# Two Helices on a Connector Protein: Reading a Designed Interface

A lysine stands out on this face of the target, a positive charge set among alanines and leucines. The target is a phage gp6-like head-tail connector protein from Mesorhizobium, and the sequence used may be one domain of it. The binder is a 92-residue minibinder. Structures and outcomes alike are computed, taken from a model's scoring of the interface, and nothing here has been measured.

Target sequence: MLAPVRIEDPEDTPVSLDDVKLHCRVDFDDDDVLLEAFLDAATAHMEKMLDIALVTQTWRQDFDSFKCLRLVKGRAQSEGLVVEYWDSANAEQTLPGPTYRMLVDSVGPYVAIAPGSTWPQVYCRPDAVSVSYVAGSSPEGVPAALKAAILLHVAHLYQNREAVTVDAVSNFLPLGYEALIWPFKKVGL

Starting binder sequence: GLSDEEIKELLKEEIKLFMAFLKYLRDELKKEGYSDEEIKAILKKVMINYLEELKKKGFDNYEEYYLFKKMVAAFDDMSFEEFEEYFYKEFR

This is the structural model for those sequences.
């Protein structure tokens, strides 16, 4: 499996700038650019740490075969799933939707062959099969504890903004962050 | 490094920050339709996990840790509003 690639960015943030300003006790606009940068960094950090999509976004995963089509991003949706492949003649093809379905096991979501269907043959290449899928939700659908952890993270960064650069955001996690995100961590890793 | 007095002050400010966002969590859970009983259980669990986080980082050598631990134990017998009032009286 090649590295997952985000192909459509979220169009919204899990919490609003107004919420960030409220909880950082900022009632002026001079630091809006800084607070937006901290929010984006805190959001990206959480998505990377939990391997999860918060707000609706689209991902692609490339595989060398149909053998094991495990989707890695948490909160993957079954609607909007697209499977493409390079056939034995090295020509690009799109599988019809009824050929496959998304199932969820104890590890997470994966793409399975539908009853009565078979996988086509593929050309021998590392990106022979591509799965594109939507993950995440509206901001309102983001779990409350994760929104709280993002806000806590941003407020901590803002309190310490003289010592913080955007590229060092992961080095300034507040006490309590782990307590809020713990139920969402993947088990057995 | 930091002196013990500086560490105590930083710990105190971190606990205050955590408490503010515990209130945010409580308010969001109410909006999502959780019962008061369910919310209380969730908040208690989050606070216990927070105390474990503090202990793992070595903050259980400071009186601020034990003061907050005592408050978390008392939460069982309080509403969240009573707990919030109690907290800000003690962590001035």
């Amino acid at each position: 499996m090649l590295a997952p690639v985000r192909i459509e960015d979220p169009e919204d943030t899990p919490v609003s700038l107004d919420d960030v300003k409220l909880h950082c006790r900022v009632d002026f606009d001079d630091d809006d650019v800084l607070l937006e940068a901290f929010l984006d960094a805190a959001t990206a950090h959480m998505e990377k740490m939990l391997d999860i999509a918060l707000v609706t976004q689209t991902w692609r995963q490339d595989f060398d075969s149909f053998k094991c089509l495990r989707l890695v991003k948490g909160r993957a949706q079954s609607e909007g799933l697209v499977v493409e492949y390079w056939d034995s003649a090295n020509a690009e093809q799109t599988l019809p939707g009824p050929t496959y379905r998304m199932l969820v096991d104890s590890v997470g979501p994966y793409v399975a062959i539908a009853p009565g269907s078979t996988w086509p043959q593929v050309y021998c290449r590392p990106d022979a099969v591509s799965v594109s899928y939507v993950a995440g939700s509206s901001p309102e659908g983001v779990p409350a504890a994760l929104k709280a952890a993002i806000l806590l993270h941003v407020a901590h960064l803002y309190q310490n903004r003289e010592a913080v650069t955007v590229d060092a955001v992961s080095n300034f996690l507040p006490l309590g962050y782990e307590a809020l995100i713990w139920p969402f961590k993947k088990v057995g890793l | 490094g930091l002196s013990d007095e500086e560490i105590k002050e930083l710990l105190k400010e971190e606990i205050k920050l955590f408490m503010a966002f515990l209130k945010y969590l409580r308010d969001e859970l109410k909006k999502e339709g959780y019962s008061d009983e369910e919310i209380k259980a969730i908040l208690k669990k989050v606070m216990i996990n927070y105390l474990e986080e503090l202990k793992k980082k070595g903050f259980d050598n400071y009186e601020e840790y034990y003061l907050f631990k005592k408050m978390v134990a008392a939460f069982d017998d309080m509403s969240f509003e009573e707990f919030e009032e109690y907290f800000y009286k003690e962590f001035r």

## The site and the two binding helices

The lysine is target Lys147. Near it lie target Ala144, Ala145, Ala148, Leu151 and Leu152, with His23 alongside. A loop holding target Leu175 and Gly176 leads to a helix with Ala179, Leu180 and Trp182.

In the starting model, binder helix 1 covers the lysine and its nonpolar neighbours, while binder helix 2 covers the loop and the helix after it. Each variant below is built on the running best, which at first is the starting design.

The first variant has alanine in place of Glu28 and glutamine in place of Glu32, both on binder helix 1. Its predicted binding is weaker, and the starting design stays the running best. Glu28 forms a salt bridge with target Lys147 and packs against target Ala144; Glu32 only grazes target Val142 and Ala144. The model places neither new side chain reliably. Losing the charge opposite the lysine may matter, but the two substitutions are not separated.

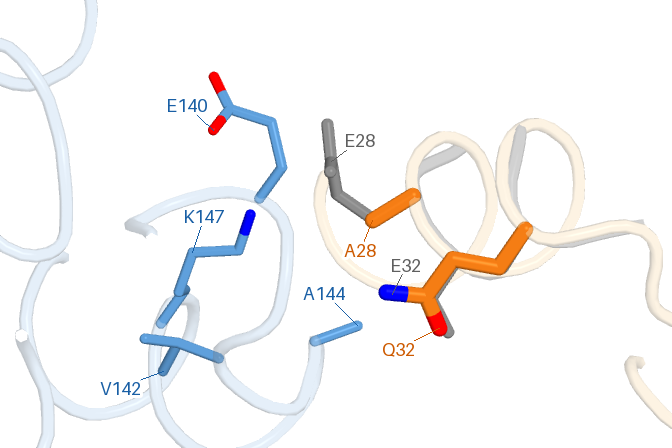
Alanine in place of Glu28 and glutamine in place of Glu32, near target Ala144 and Lys147, with the old side chains gray, the new ones orange and the target's residues blue. Each close-up shows one of several predicted models, with close polar atoms joined by dashes; the text goes by what most predictions agree on, which may be fewer bonds.

Next comes arginine in place of Leu54, on binder helix 2. This variant comes out behind in the prediction and is not kept. Leu54 rests against target Leu175, a purely nonpolar contact; the arginine has no reliable modelled position. A charged side chain is probably a poor partner for that leucine.

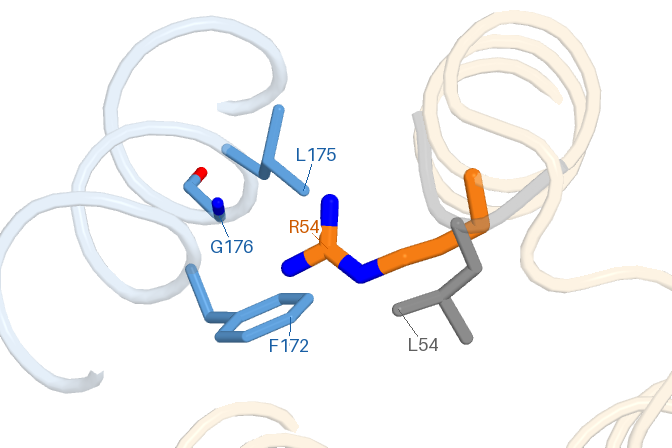
Arginine in place of binder Leu54, near target Leu175 and Gly176.

Glutamate in place of Leu25, on binder helix 1, also gives weaker predicted binding, so the starting design is retained. Leu25 packs against target Ala144 and Ala145. The glutamate's placement is uncertain, but a negative charge facing two alanines likely gives up nonpolar contact without gaining a partner.

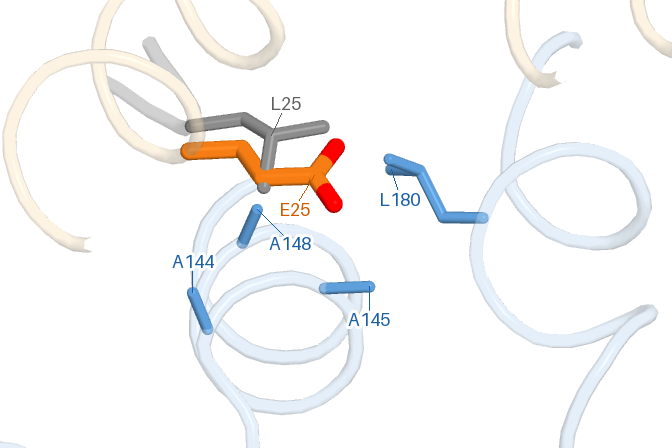
Glutamate in place of binder Leu25, near target Ala144 and Ala145.

## The middle of helix 1

Valine in place of Phe21 is the next substitution. Predicted binding is far stronger, and this variant becomes the running best. Phe21 touches target His23, Leu151, Leu152 and Ala155. Valine keeps His23 and Leu152, gains Ala148 and gives up the other two, while binder Tyr24 loses its contact with His23. Since the contacts do not grow in number, the likelier reason is size: a smaller side chain seems to fit better here.

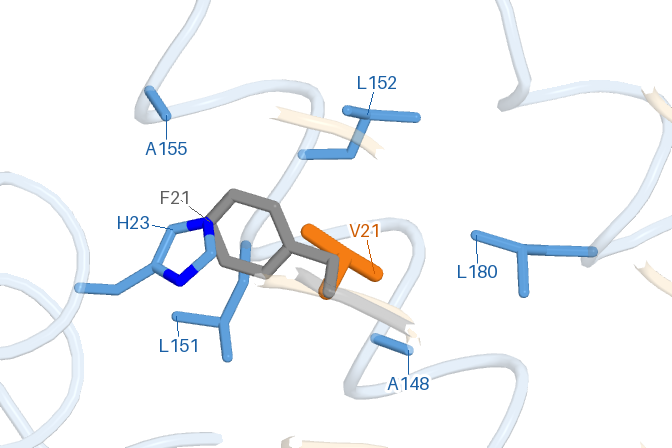
Valine in place of binder Phe21, near target His23, Ala148, Leu151 and Leu152.

Three substitutions on binder helix 1 then arrive together: glutamine in place of Leu10, arginine in place of Phe18 and phenylalanine in place of Tyr24. The variant comes out behind, and the valine design remains the running best. Leu10 has no lasting contact, and its glutamine only brushes target Asn160. Arg18 trades target Gly176 for Leu152 and a hydrogen bond to the backbone of Leu175. Phe24 keeps target Lys147, Ala148 and Leu151 and adds His23. Exchanging an aromatic ring for a charge at position 18 is one possible cause, but the trio cannot be untangled.

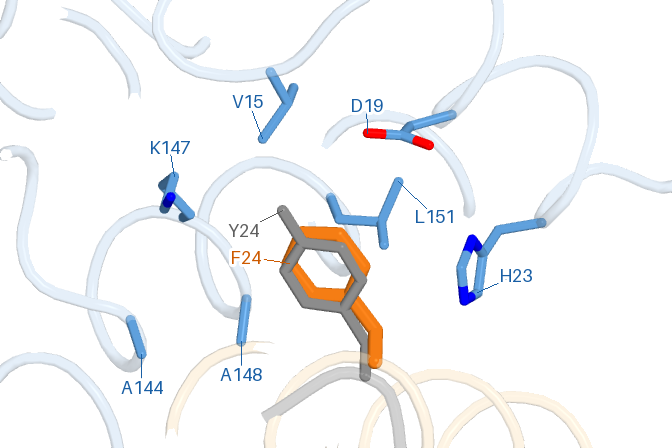
Phenylalanine in place of binder Tyr24, near target His23, Lys147, Ala148 and Leu151.

Glutamine in place of Glu13, earlier on the same helix, leaves predicted binding about level, and the running best does not change. Both side chains make only light contact with target Gln159, so the charge probably has little to act on. Binder Glu32 gains a hydrogen bond to the backbone of target Ala144, with no visible benefit in the ranking.

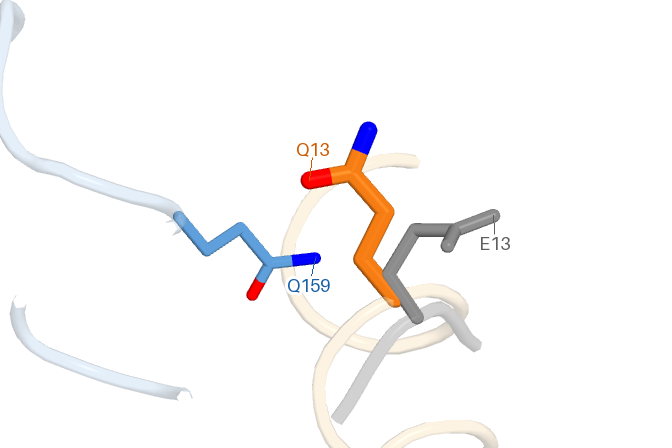
Glutamine in place of binder Glu13, near target Gln159.

Tyrosine in place of Glu28 returns to the residue facing the lysine, this time alone. Predicted binding is far weaker, and the variant is set aside. The salt bridge with target Lys147 is the contact at stake, and the tyrosine has no dependable placement. Tyrosine carries no negative charge to replace it, which is a plausible reason for the drop.

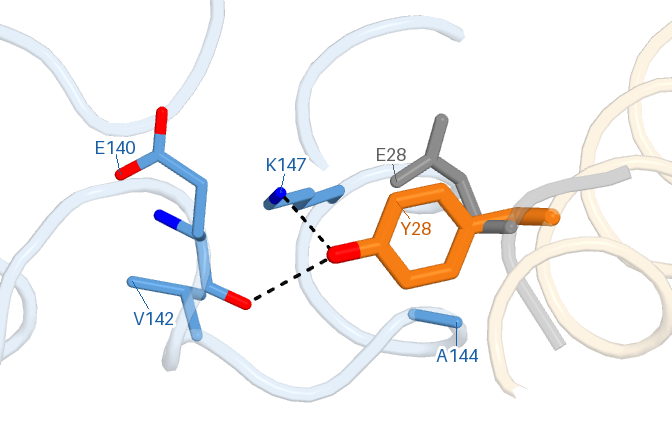
Tyrosine in place of binder Glu28, near target Ala144 and Lys147.

## Helix 2 over the loop and the following helix

Isoleucine in place of Val46, on binder helix 2, comes out ahead in the prediction and becomes the running best. Both side chains pack against target Leu180, and binder Leu17 loses its contact with target Leu152. The contact list therefore does not show the gain directly; isoleucine's slightly larger nonpolar surface may account for it.

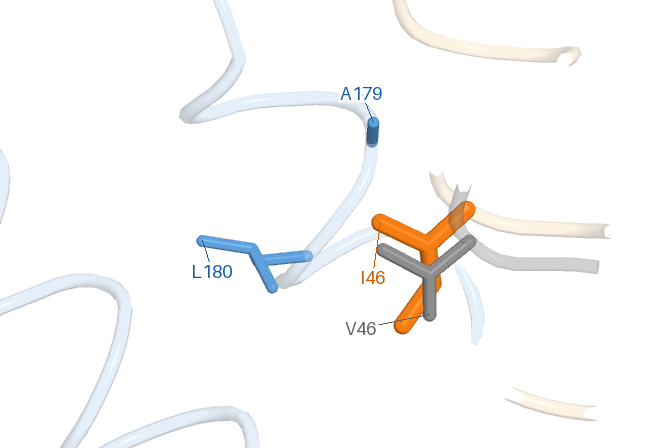
Isoleucine in place of binder Val46, near target Ala179 and Leu180.

Arginine in place of Asn49 is paired with phenylalanine in place of Tyr50. Predicted binding is stronger again, and the pair is carried forward. Asn49 touches target Ala179; the arginine keeps that contact and adds Trp182. Phe50 holds the same neighbours as the tyrosine, target Leu175 and Gly176. Binder Ile46 also gains Ala179. The arginine's longer reach may help, though the pair is not tested apart.

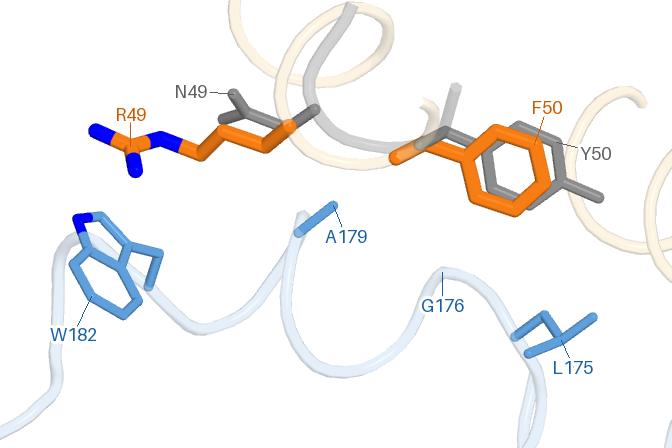
Arginine in place of binder Asn49 and phenylalanine in place of binder Tyr50, near target Leu175, Gly176, Ala179 and Trp182.

Arginine in place of Glu53 comes with isoleucine in place of Leu54. This variant falls behind in the prediction, leaving the running best in place. Glu53 packs on target Leu175 and hydrogen-bonds to the backbone of Gly176; the arginine merely skims Leu175 and Glu178. Ile54 touches Leu175 more lightly than leucine does, and binder Phe59 leaves it altogether. Looser cover of Leu175 fits the result, but neither substitution can be blamed alone.

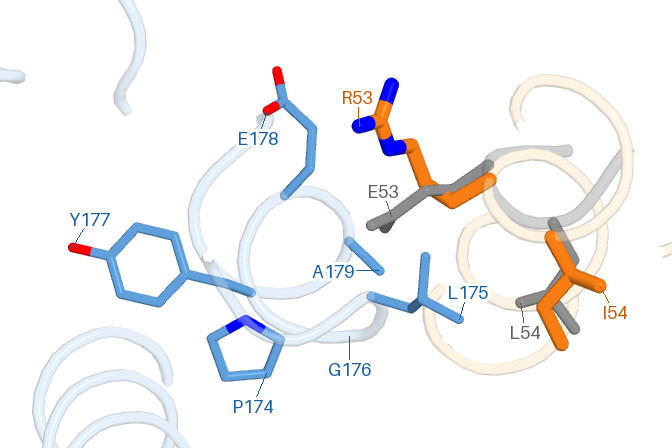
Arginine in place of binder Glu53 and isoleucine in place of binder Leu54, near target Leu175, Gly176 and Glu178.

## Along helix 1, from its start to the alanines

Isoleucine in place of Leu10 makes no clear difference to predicted binding, and the running best stands. Leu10 has no steady contact, whereas the isoleucine packs against target Val169. That modelled contact does not translate into a better ranking.

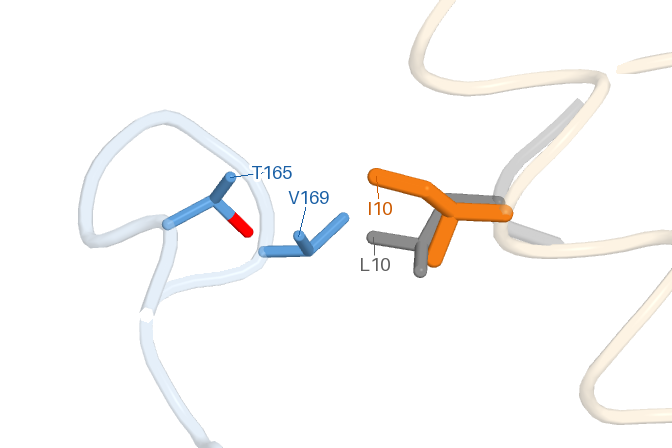
Isoleucine in place of binder Leu10, near target Val169.

Glutamine replaces both Glu13 and Glu14 in the following variant. It ranks about even with the running best, which is kept. Gln13 retains the hydrogen bond to target Gln159 and packs on it as well. Gln14 retains its hydrogen bonds to target His156 and to the backbone of Leu175, and adds contact with Pro174. Glutamine is polar enough to preserve these interactions without the charge, which may be why little changes.

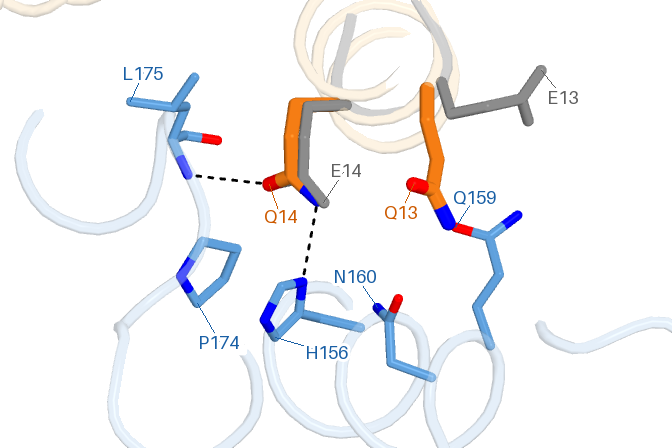
Glutamine in place of binder Glu13 and Glu14, near target His156, Gln159 and Leu175.

Methionine in place of Leu11 is combined with glutamate in place of Leu25. Predicted binding is weaker, and neither substitution is adopted. Leu11 only skirts target Leu175, and methionine has no steady contact. Glu25 is now placed, still against target Ala144 and Ala145, and binder Arg49 even gains contacts with Ala179 and Pro183. A charge held against alanines is again a likely cost, though methionine's share is unknown.

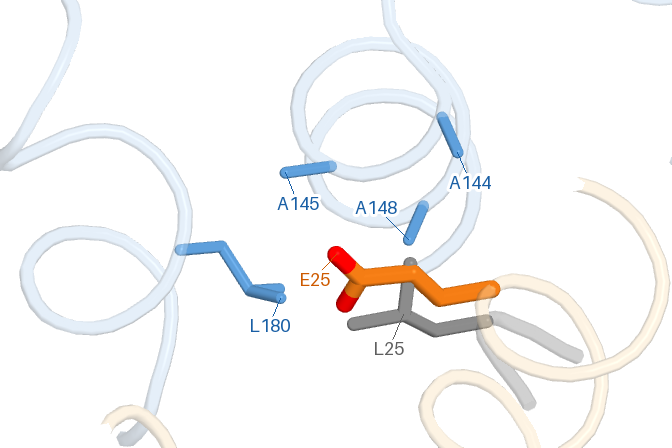
Glutamate in place of binder Leu25, near target Ala144 and Ala145.

## Around the glycine loop

Asparagine in place of Phe50, on binder helix 2, brings no real shift in predicted binding, and the phenylalanine stays. The ring packs on target Leu175 and Gly176. Asparagine keeps only Gly176 but hydrogen-bonds to its backbone, which may offset the lost nonpolar contact.

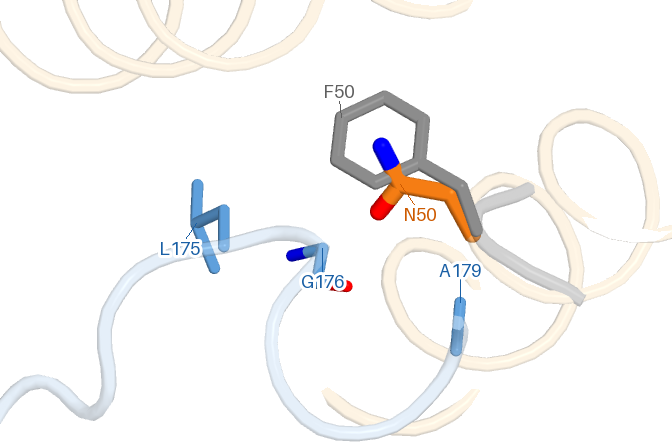
Asparagine in place of binder Phe50, near target Leu175 and Gly176.

Asparagine in place of Glu53 likewise ranks level with the running best and is not carried forward. Glu53's packing on target Leu175 and its hydrogen bond to the Gly176 backbone give way to a hydrogen bond with target Glu178. Binder Arg49 gains a salt bridge with Glu178 but sits near the like charge of target Lys185. These gains and losses may roughly cancel.

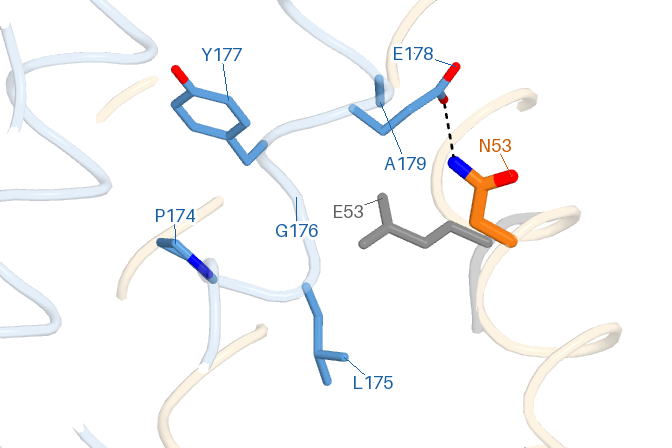
Asparagine in place of binder Glu53, near target Leu175, Gly176 and Glu178.

Tyrosine in place of Phe18, on binder helix 1, makes predicted binding far weaker, and phenylalanine is retained. Phe18 packs on target Gly176. Tyrosine keeps that contact, adds Leu152 and hydrogen-bonds to the Gly176 backbone, while binder Ile46 loses Ala179. On paper this looks like a gain, so the contacts do not explain the size of the drop.

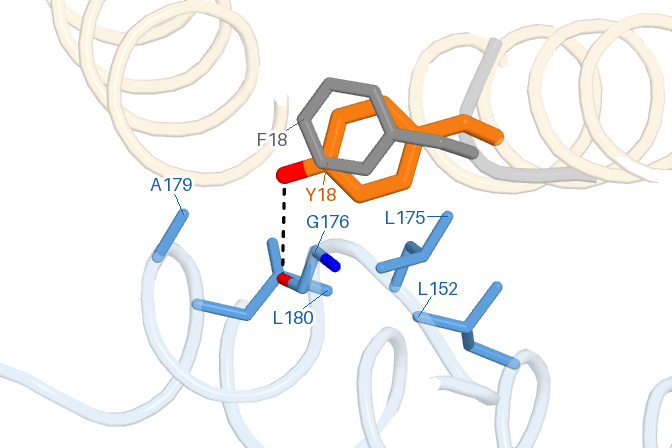
Tyrosine in place of binder Phe18, near target Leu152 and Gly176.

## Facing His23 and Leu152

Methionine in place of Val21 comes out behind, and valine remains in the running best. Methionine keeps target His23 and Leu152 but exchanges Ala148 for Leu151. As with the original phenylalanine, a larger side chain appears less welcome at this position.

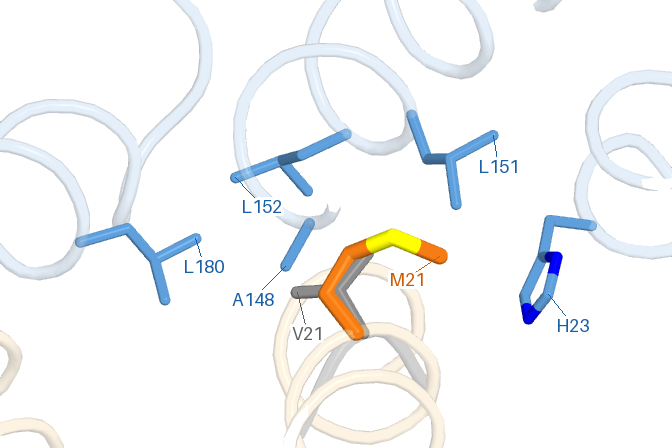
Methionine in place of binder Val21, near target His23, Ala148, Leu151 and Leu152.

Arginine in place of Lys8, glutamine in place of Glu13 and alanine in place of Val21 are made together on binder helix 1. Predicted binding is stronger, and this variant becomes the running best. Position 8 has no steady contact before or after. Gln13 packs on target Gln159 but loses the hydrogen bond, and Ala21 keeps only Leu152. The gain could reflect the smaller residue at position 21, but the three are not isolated.

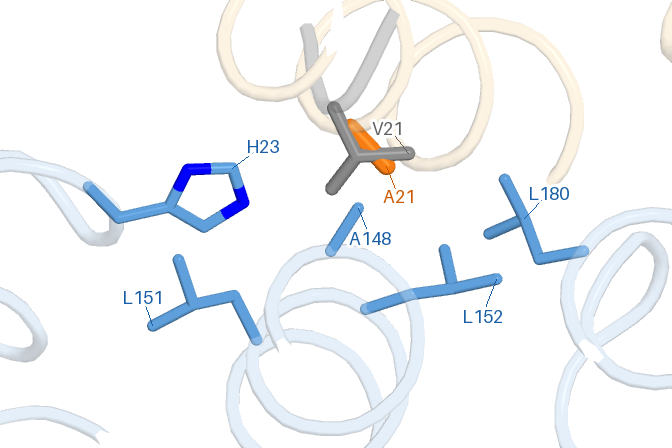
Alanine in place of binder Val21, near target His23, Ala148 and Leu152.

That variant is the overall best, with predicted binding far stronger than the starting design's.

Final binder sequence: GLSDEEIRELLKQEIKLFMAALKYLRDELKKEGYSDEEIKAILKKIMIRFLEELKKKGFDNYEEYYLFKKMVAAFDDMSFEEFEEYFYKEFR

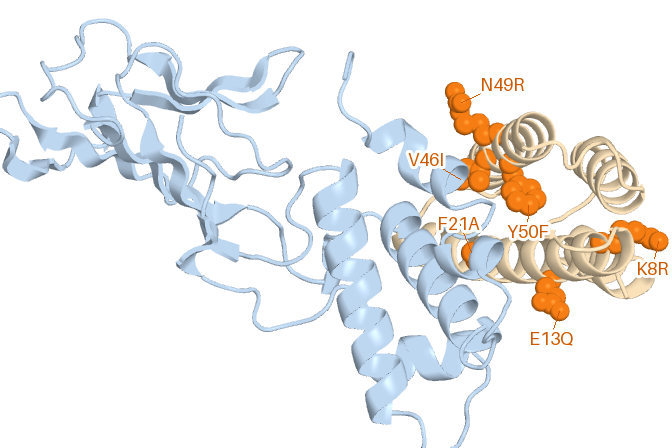
The whole final complex, with the target in pale blue, the binder in pale orange and the side chains that differ from the start as orange spheres.

## What this target wants from a binder

The predictions favor a negative charge at binder position 28, facing target Lys147: tyrosine there is far worse, and alanine does badly in a pair. They favor leucine at position 25, against target Ala144 and Ala145, where glutamate fails both alone and in company.

Position 21, facing Leu152, favors a small nonpolar residue. Valine far outranks phenylalanine and also beats methionine; alanine does well, though only as part of a trio. Position 18, at Gly176, favors phenylalanine, for reasons the contacts leave open.

On helix 2, leucine at position 54 suits target Leu175, and arginine does not; isoleucine is tested only beside another change. Isoleucine at position 46 suits Leu180. Arginine at 49, reaching Trp182, is promising but arrives with phenylalanine at 50, where asparagine ranks about equally. Position 53 accepts glutamate or asparagine, while arginine there remains in doubt. Positions 10, 13 and 14 tolerate the conservative changes tried singly or together.

What to avoid, then, is charge against the alanines or Leu175, bulk at position 21, and the loss of the charge facing Lys147. It is also unwise to count contacts alone, since several variants gain them in the model without any gain in predicted binding.